Fitting a nanobody to a bacterial toxin

The site on this bacterial toxin poses a mixed chemical problem: oily side chains lie among charged residues and exposed backbone. A binder must cover the oily parts while supplying partners for any polar groups it takes away from water.

Target sequence: MIVWDEKKNIKLKLERNISFETVSDIILNKQYLDILDNPSRADQNLFVIEVNKYIYAVPFIIDKESNIVLKTIFPSRKLNKKYGGKND

Starting nanobody: QVQLQESGGGLVQAGGSLRLSCAASGSLSSIDWVGWYRQAPGKEREQVAGIFSNGATSYADSVKGRFTISRDNDTVYLQMNSLKPEDTAVYYCAALEFTGLRIGYVERYWGQGTQVTVSS

In silico complex, binder last:
């Protein structure tokens, strides 16, 4: 399953107008742009997604029950330069 | 249905190495993630390492720097170096398929396990 902390989800909806539900749909339809290693957190990976022309990073783990656990959603200027804003 | 088969377990002295293999029935082409878990008697199952179809990896802190997960088209490997008695466990392969035919969000498949025993 794809799971998350609902308290964090409510904060994301209020402060950034984005939700884990949106991210979950992108993942299940394989519409994410990439999956990256996290060099500083070897136990975590990042989904790279596009929502409304912005590029977001989504840190996650896969837990002991093989659930995908979404941690947060943040916009990334570095990833936006790499994955978004291209004139192609 | 995907079936997973582990191989490569056995008995090894502390400081030694083993390589585990996880092969899928058919190919791994539809599988988005493959991971290794382990469970020692009387302990909870824990994730050891995982690899995505694009090659991105993750590792538990307890095995970082000692274990390496890798894949080819049909098989996922776990290279285990510098083995310790604490690594003794049954090792399970698991696979995730994000957009499987069954409704729901993620299809999960488990292997039967292979015993790894590290003697002191």
């Amino acid at each position: 399953m794809i799971v998350w902390d609902e308290k964090k989800n409510i904060k994301l909806k209020l402060e950034r107008n984005i939700s884990f539900e949106t991210v979950s749909d992108i993942i299940l339809n394989k519409q994410y742009l990439d999956i990256l290693d996290n060099p500083s957190r070897a136990d975590q990976n990042l989904f790279v997604i596009e929502v409304n022309k912005y590029i977001y990073a989504v840190p996650f783990i896969i837990d002991k029950e093989s659930n995908i656990v979404l941690k947060t959603i943040f916009p990334s200027r570095k990833l936006n330069k790499k994955y978004g804003g291209k004139n192609d | 249905q995907v079936q997973l088969q582990e191989s490569g377990g056995g008995l090894v002295q502390a400081g030694g190495s083993l390589r585990l293999s996880c092969a899928a029935s058919g190919s791994l082409s539809s599988i988005d993630w493959v991971g290794w878990y382990r469970q020692a008697p009387g302990k909870e199952r824990e994730q050891v390492a995982g690899i995505f179809s694009n090659g991105a990896t993750s590792y538990a802190d307890s095995v970082k720097g000692r274990f390496t997960i890798s894949r080819d088209n049909d098989t996922v490997y776990l290279q285990m170096n510098s083995l310790k008695p604490e690594d003794t466990a049954v090792y399970y392969c698991a696979a995730l398929e994000f957009t499987g035919l069954r409704i729901g969000y993620v299809e999960r498949y488990w292997g039967q396990g292979t015993q790894v025993t590290v003697s002191s």

Both chains are numbered sequentially, without an antibody numbering scheme. Every structure and effect here comes from comparing computed models of the complex, and none is measured.

At the start, the binder's CDR2 lies along the target around Ile35, its framework meets target residues 63 to 66, and its CDR3 reaches target Ile27 and Ile68. Each round mutates the template, meaning the best design so far.

Round 1. Is the binder predicted to bind better with Val106Leu in CDR3? Result: yes, better. Valine only grazes target Met1, Ile2, Leu28 and Ile68, whereas leucine packs against them all. Its extra reach probably buries more of this hydrophobic patch. The variant becomes the template.

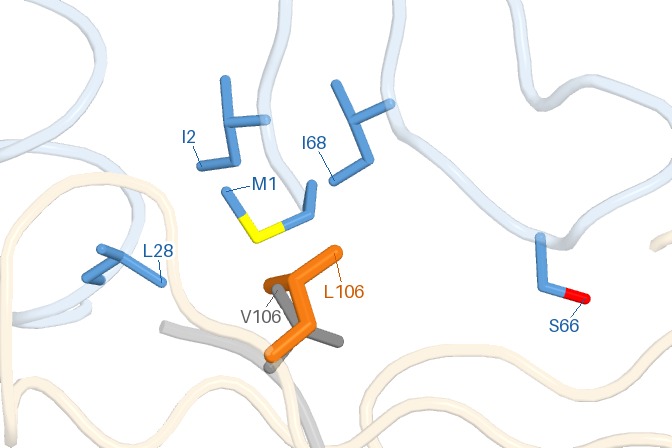
Val106Leu beside target Met1, Ile2, Leu28 and Ile68, with the old side chain gray, the new one orange and the target's residues blue. Throughout, dashed lines are the polar contacts of just the one model drawn; only those that persist from model to model count as bonds in the text.

Round 2. What is the expected outcome of Gly100Trp in CDR3? Result: probably diminished binding. Glycine makes a backbone hydrogen bond with target Leu28, which tryptophan trades for packing. Binder Phe98 also loses target Tyr32, and binder Leu106 loses Leu28, suggesting that the large ring displaces its neighbors. The template stays.

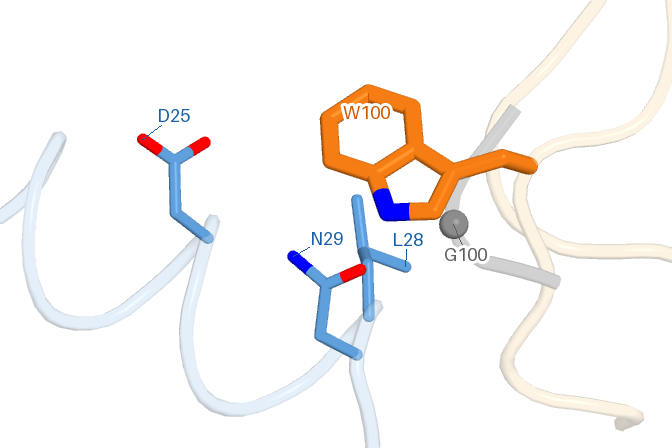
Gly100Trp with target Asp25, Leu28 and Asn29.

Round 3. Does Ser30Gly in CDR1 affect predicted binding? Result: it doesn't appear to. Either residue just brushes target Lys30, so the hydroxyl seems to contribute little. Binder Gln47 loses a hydrogen bond to the backbone of target Ile62 without evident cost. Serine is kept.

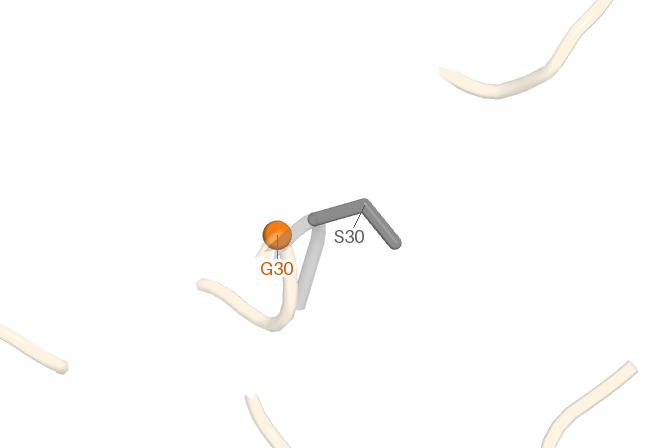
Ser30Gly, with no target residue near enough to draw.

Round 4. Which is predicted to bind more strongly, the template or a variant with Asp32Ser (CDR1), Phe52Ser (CDR2) and Tyr105Leu (CDR3)? Result: the template, by far. Binder Asp32 forms a salt bridge with target Lys30, and binder Phe52 covers target Ile35, Asn45, Phe60 and Ile62. The variant docks differently, with its Ser32 against Ile35, its Ser52 hydrogen-bonded to target Asp34, and position 105 grazing target Ser66 instead of Leu28. Losing both charge and ring plausibly unseats it, though their effects cannot be separated.

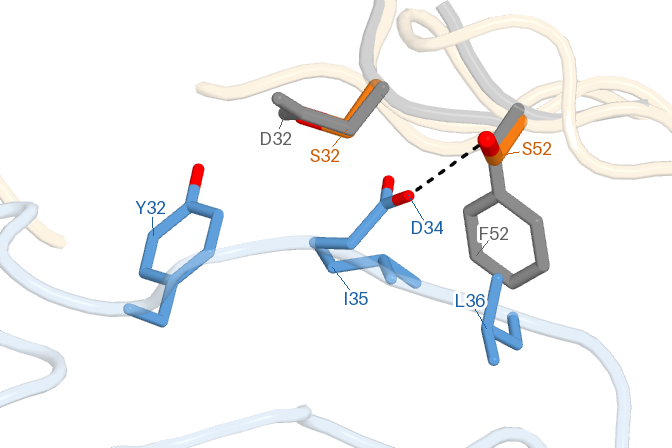
Phe52Ser and Asp32Ser near target Tyr32, Asp34, Ile35 and Leu36, with the old binder laid onto the new pose.

Round 5. Does Leu96Gln in CDR3 improve predicted binding? Result: no, it is worse. Leucine rests on target Ile62 and Ser66. Glutamine hydrogen-bonds to the Ser66 backbone but leaves Ile62, while binder Tyr37 and Arg45 lose hydrogen bonds and Phe98 loses target Tyr32. An amide seems to disturb this snug spot, and leucine stays.

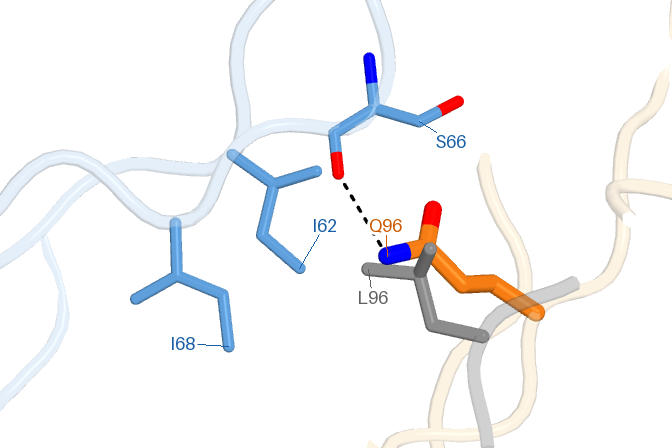
Leu96Gln with target Ile62, Ser66 and Ile68.

Round 6. What is expected from Ser58Asp and Tyr59Phe in CDR2, together with Ile103Val in CDR3? Result: probably much diminished binding. Position 58 stops packing on target Asp43, and position 59 loses its backbone hydrogen bond with target Ala42. Position 103 skims target Leu28 either way. Repulsion between the new aspartate and Asp43 is a likely contributor, but is not tested alone. All are discarded.

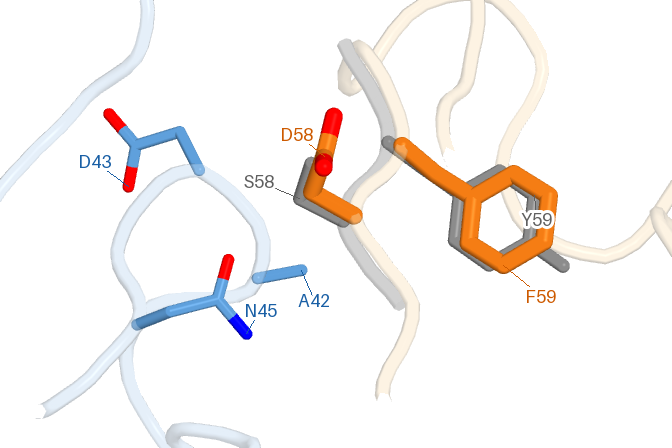
Ser58Asp and Tyr59Phe with target Ala42, Asp43 and Asn45.

Round 7. Do Asp32Tyr, Tyr59Trp and Gly100Tyr, spread across the binder's loops, affect predicted binding? Result: they seem to, and binding weakens sharply. The original residues supply the salt bridge to target Lys30 and backbone bonds to target Ala42 and Leu28. The variant has no reliable placement, so its contacts cannot explain the loss. The template stands.

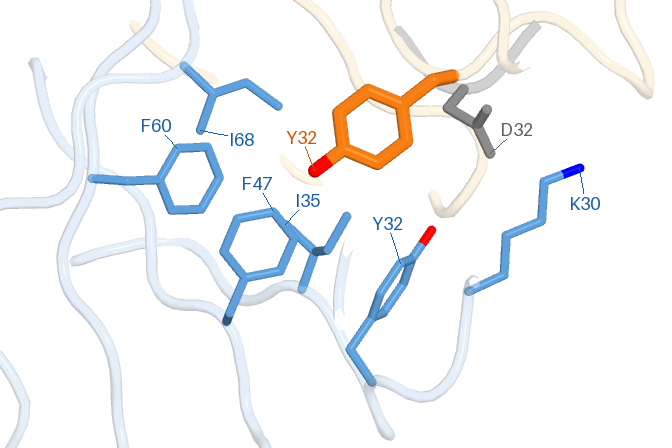
Asp32Tyr with target Lys30, Tyr32, Ile35 and Phe47.

Round 8. How does Tyr59Ile, in CDR2, rank against the template? Result: their predicted binding looks equivalent. Both residues hydrogen-bond to target Ala42 backbone to backbone, an interaction that needs no aromatic ring. Binder Tyr105 gains packing on target Met1 without clear benefit, and Tyr59 is retained.

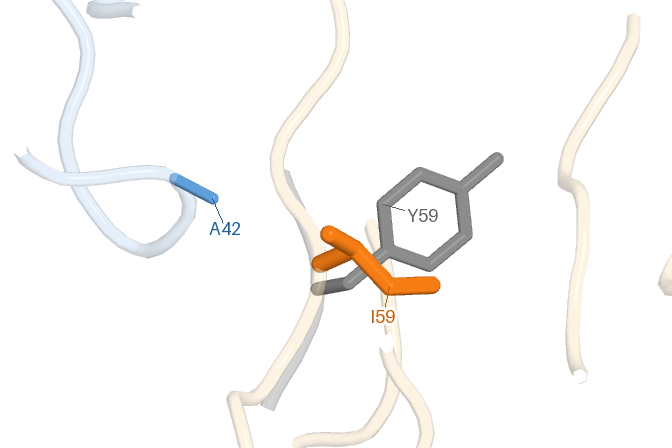
Tyr59Ile beside target Ala42.

Round 9. Is predicted binding better with Phe52Met in CDR2 plus Phe98Leu and Leu106Val in CDR3? Result: no, far worse. In the template, Phe52 covers the patch around target Ile35, and Phe98 packs on target Ile27, Lys30, Tyr32, Phe47 and Ile68. The variant removes both rings and undoes round 1. It finds no dependable pose, perhaps because several hydrophobic contacts shrink at once, and is dropped.

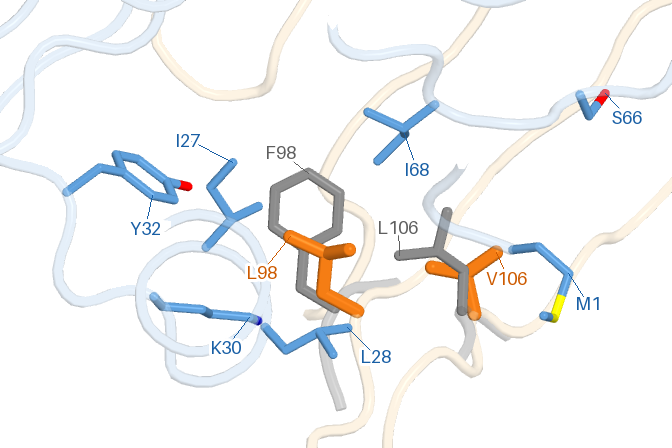
Phe98Leu and Leu106Val with target Met1, Ile27, Leu28, Tyr32 and Ile68.

Round 10. What should we expect from Ser30Phe in CDR1 with Tyr105Gly and Leu106Trp in CDR3? Result: probably diminished binding. Binder Phe30 finds no lasting contact, and position 105 still only grazes target Leu28. Tryptophan packs on target Met1 and Asn67 but gives up Ile2, Leu28 and Ile68, while binder Tyr37 and Arg45 lose hydrogen bonds. Its double ring may fit poorly, although the other mutations could contribute. The template is unchanged.

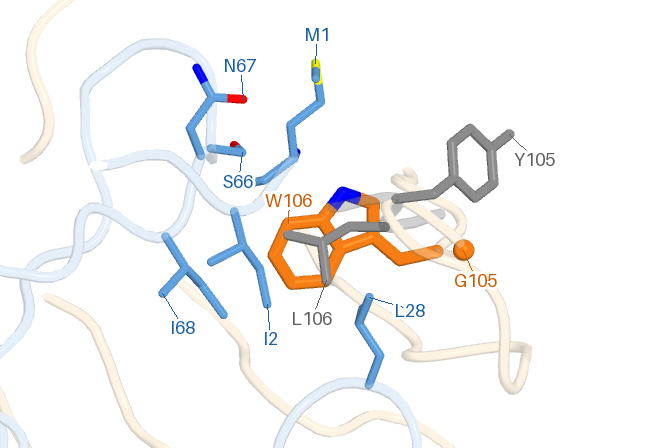
Leu106Trp and Tyr105Gly with target Met1, Ile2, Leu28, Asn67 and Ile68.

Round 11. Does Gly104Tyr in CDR3 affect predicted binding? Result: it seems to, and binding weakens. Glycine lightly touches target Met1, Ile2 and Leu28. Tyrosine adds a backbone hydrogen bond with Ile2 and packs on target Trp4 and Ser24, while binder Leu106 loses Leu28. These contacts do not clearly explain the decline, though the ring may be too bulky. It is not adopted.

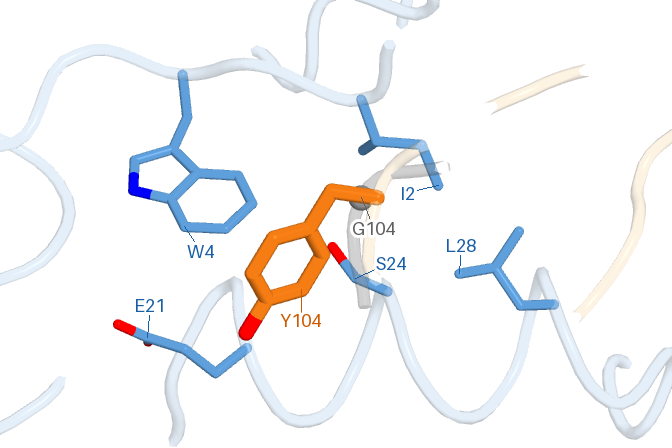
Gly104Tyr with target Ile2, Trp4, Ser24 and Leu28.

Round 12. Which should bind more strongly, the template or a variant with Phe52Leu in CDR2 and Thr99Glu and Gly104Glu in CDR3? Result: the template, by a wide predicted margin. The variant removes the ring against target Phe60 and Ile62 and puts charges at positions that skirt target Leu28. Either change could be costly, but with no trustworthy pose the cause stays open.

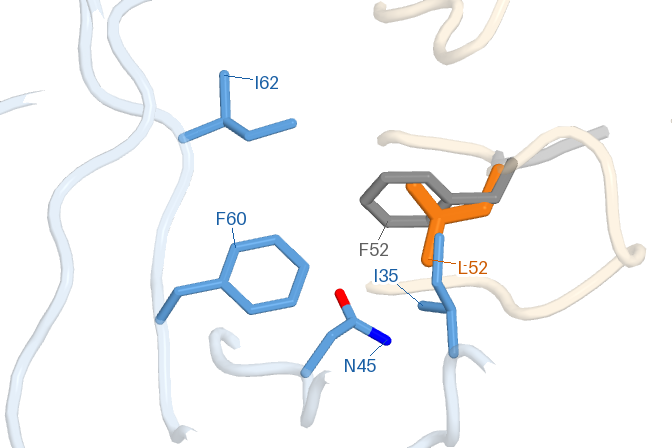
Phe52Leu with target Ile35, Asn45, Phe60 and Ile62, the variant laid onto the earlier design's pose.

Round 13. Does Ile103Pro in CDR3 improve predicted binding? Result: no, it is about the same. Isoleucine hardly reaches target Leu28, and proline makes no persistent contact, so little seems to be at stake. The template keeps isoleucine.

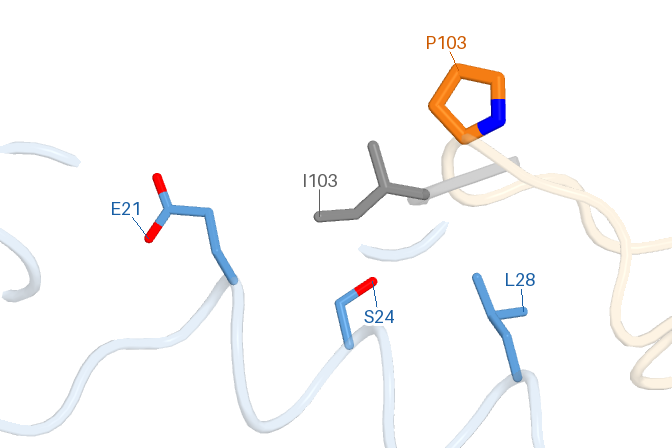
Ile103Pro with target Glu21, Ser24 and Leu28.

Round 14. What is the expected outcome of Ser58Gln in CDR2? Result: probably diminished binding. Glutamine gains a hydrogen bond to target Asn45 but loses serine's close fit against target Asp43. Together with round 6, this suggests that the position prefers a small side chain. Serine stays.

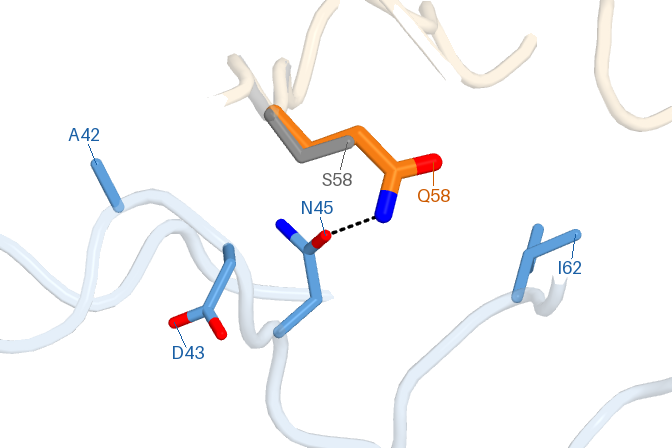
Ser58Gln with target Ala42, Asp43 and Asn45.

Round 15. Does Gly104Asn in CDR3 affect predicted binding? Result: it seems to, and binding improves. Where glycine makes only glancing contact, asparagine bonds to the backbone of target Ile2, packs on Ile2 and Trp4, and hydrogen-bonds to target Ser24. Binder Phe98 takes up target Leu28 as Leu106 releases it, and binder Arg45 loses a hydrogen bond. Tyrosine also makes the Ile2 bond, so asparagine's smaller size and Ser24 bond probably make the difference. This becomes the template.

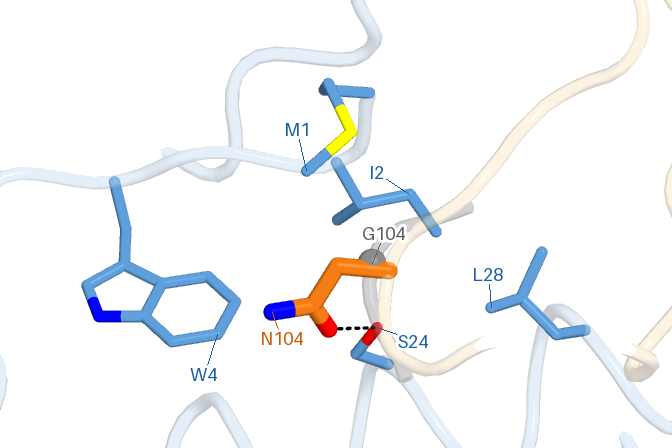
Gly104Asn with target Ile2, Trp4, Ser24 and Leu28.

Round 16. How does a variant with Gly100Pro, Ile103Pro and Leu106Tyr, all in CDR3, rank against the template? Result: the variant appears stronger in the prediction. Tyr106 keeps leucine's packing on target Met1, Ile2 and Ile68, reaches Leu28, and hydrogen-bonds to the backbones of Met1, Ser66 and Ile68. Pro100 exchanges glycine's backbone bond for packing on target Leu28 and Asn29, while Pro103 remains peripheral. These gains seem to outweigh losses such as binder Leu96's contact with target Ile62. Credit belongs to the set, which is carried forward.

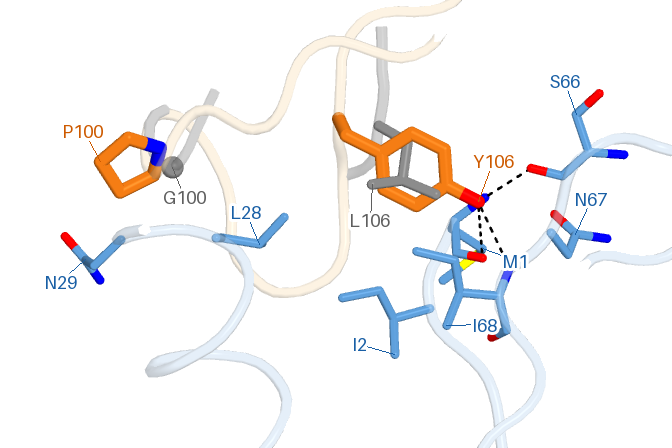
Leu106Tyr and Gly100Pro with target Met1, Leu28, Asn29, Ser66 and Ile68.

The best design overall differs from the start by Gly100Pro, Ile103Pro, Gly104Asn and Val106Tyr. It is predicted to bind far better, with a confidently modelled interface.

Final nanobody: QVQLQESGGGLVQAGGSLRLSCAASGSLSSIDWVGWYRQAPGKEREQVAGIFSNGATSYADSVKGRFTISRDNDTVYLQMNSLKPEDTAVYYCAALEFTPLRPNYYERYWGQGTQVTVSS

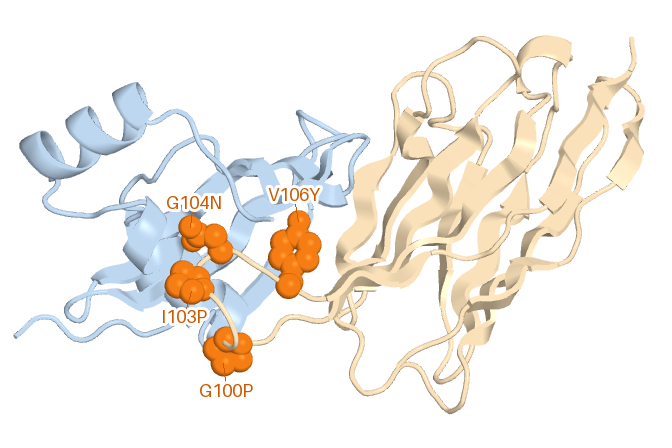
The final complex, with the target pale blue, the binder pale orange and side chains that differ from the start as orange spheres.

The predictions favor a binder that covers the target's hydrophobic patches and pairs with the polar groups at their edges. Binder position 106 suits leucine or, in the final combination, tyrosine, against target Met1, Ile2 and Ile68. Position 104 favors a compact amide that reaches target Ser24. Binder Phe52 over target Ile35 and Phe60, Phe98 over target Ile27 and Tyr32, and Asp32 opposite target Lys30 look worth keeping, although each is changed only alongside other mutations. So do the binder's framework contacts, Tyr37 with target Ser66 and Glu44 with target Lys64.

Binder positions 30, 59 and 103 tolerate the single changes tried, while 58 does best small and 96 nonpolar. The models disfavor large rings at 100 and 104, probably tryptophan at 106, and an acid beside target Asp43. They also warn against giving up a close fit merely to add a hydrogen bond.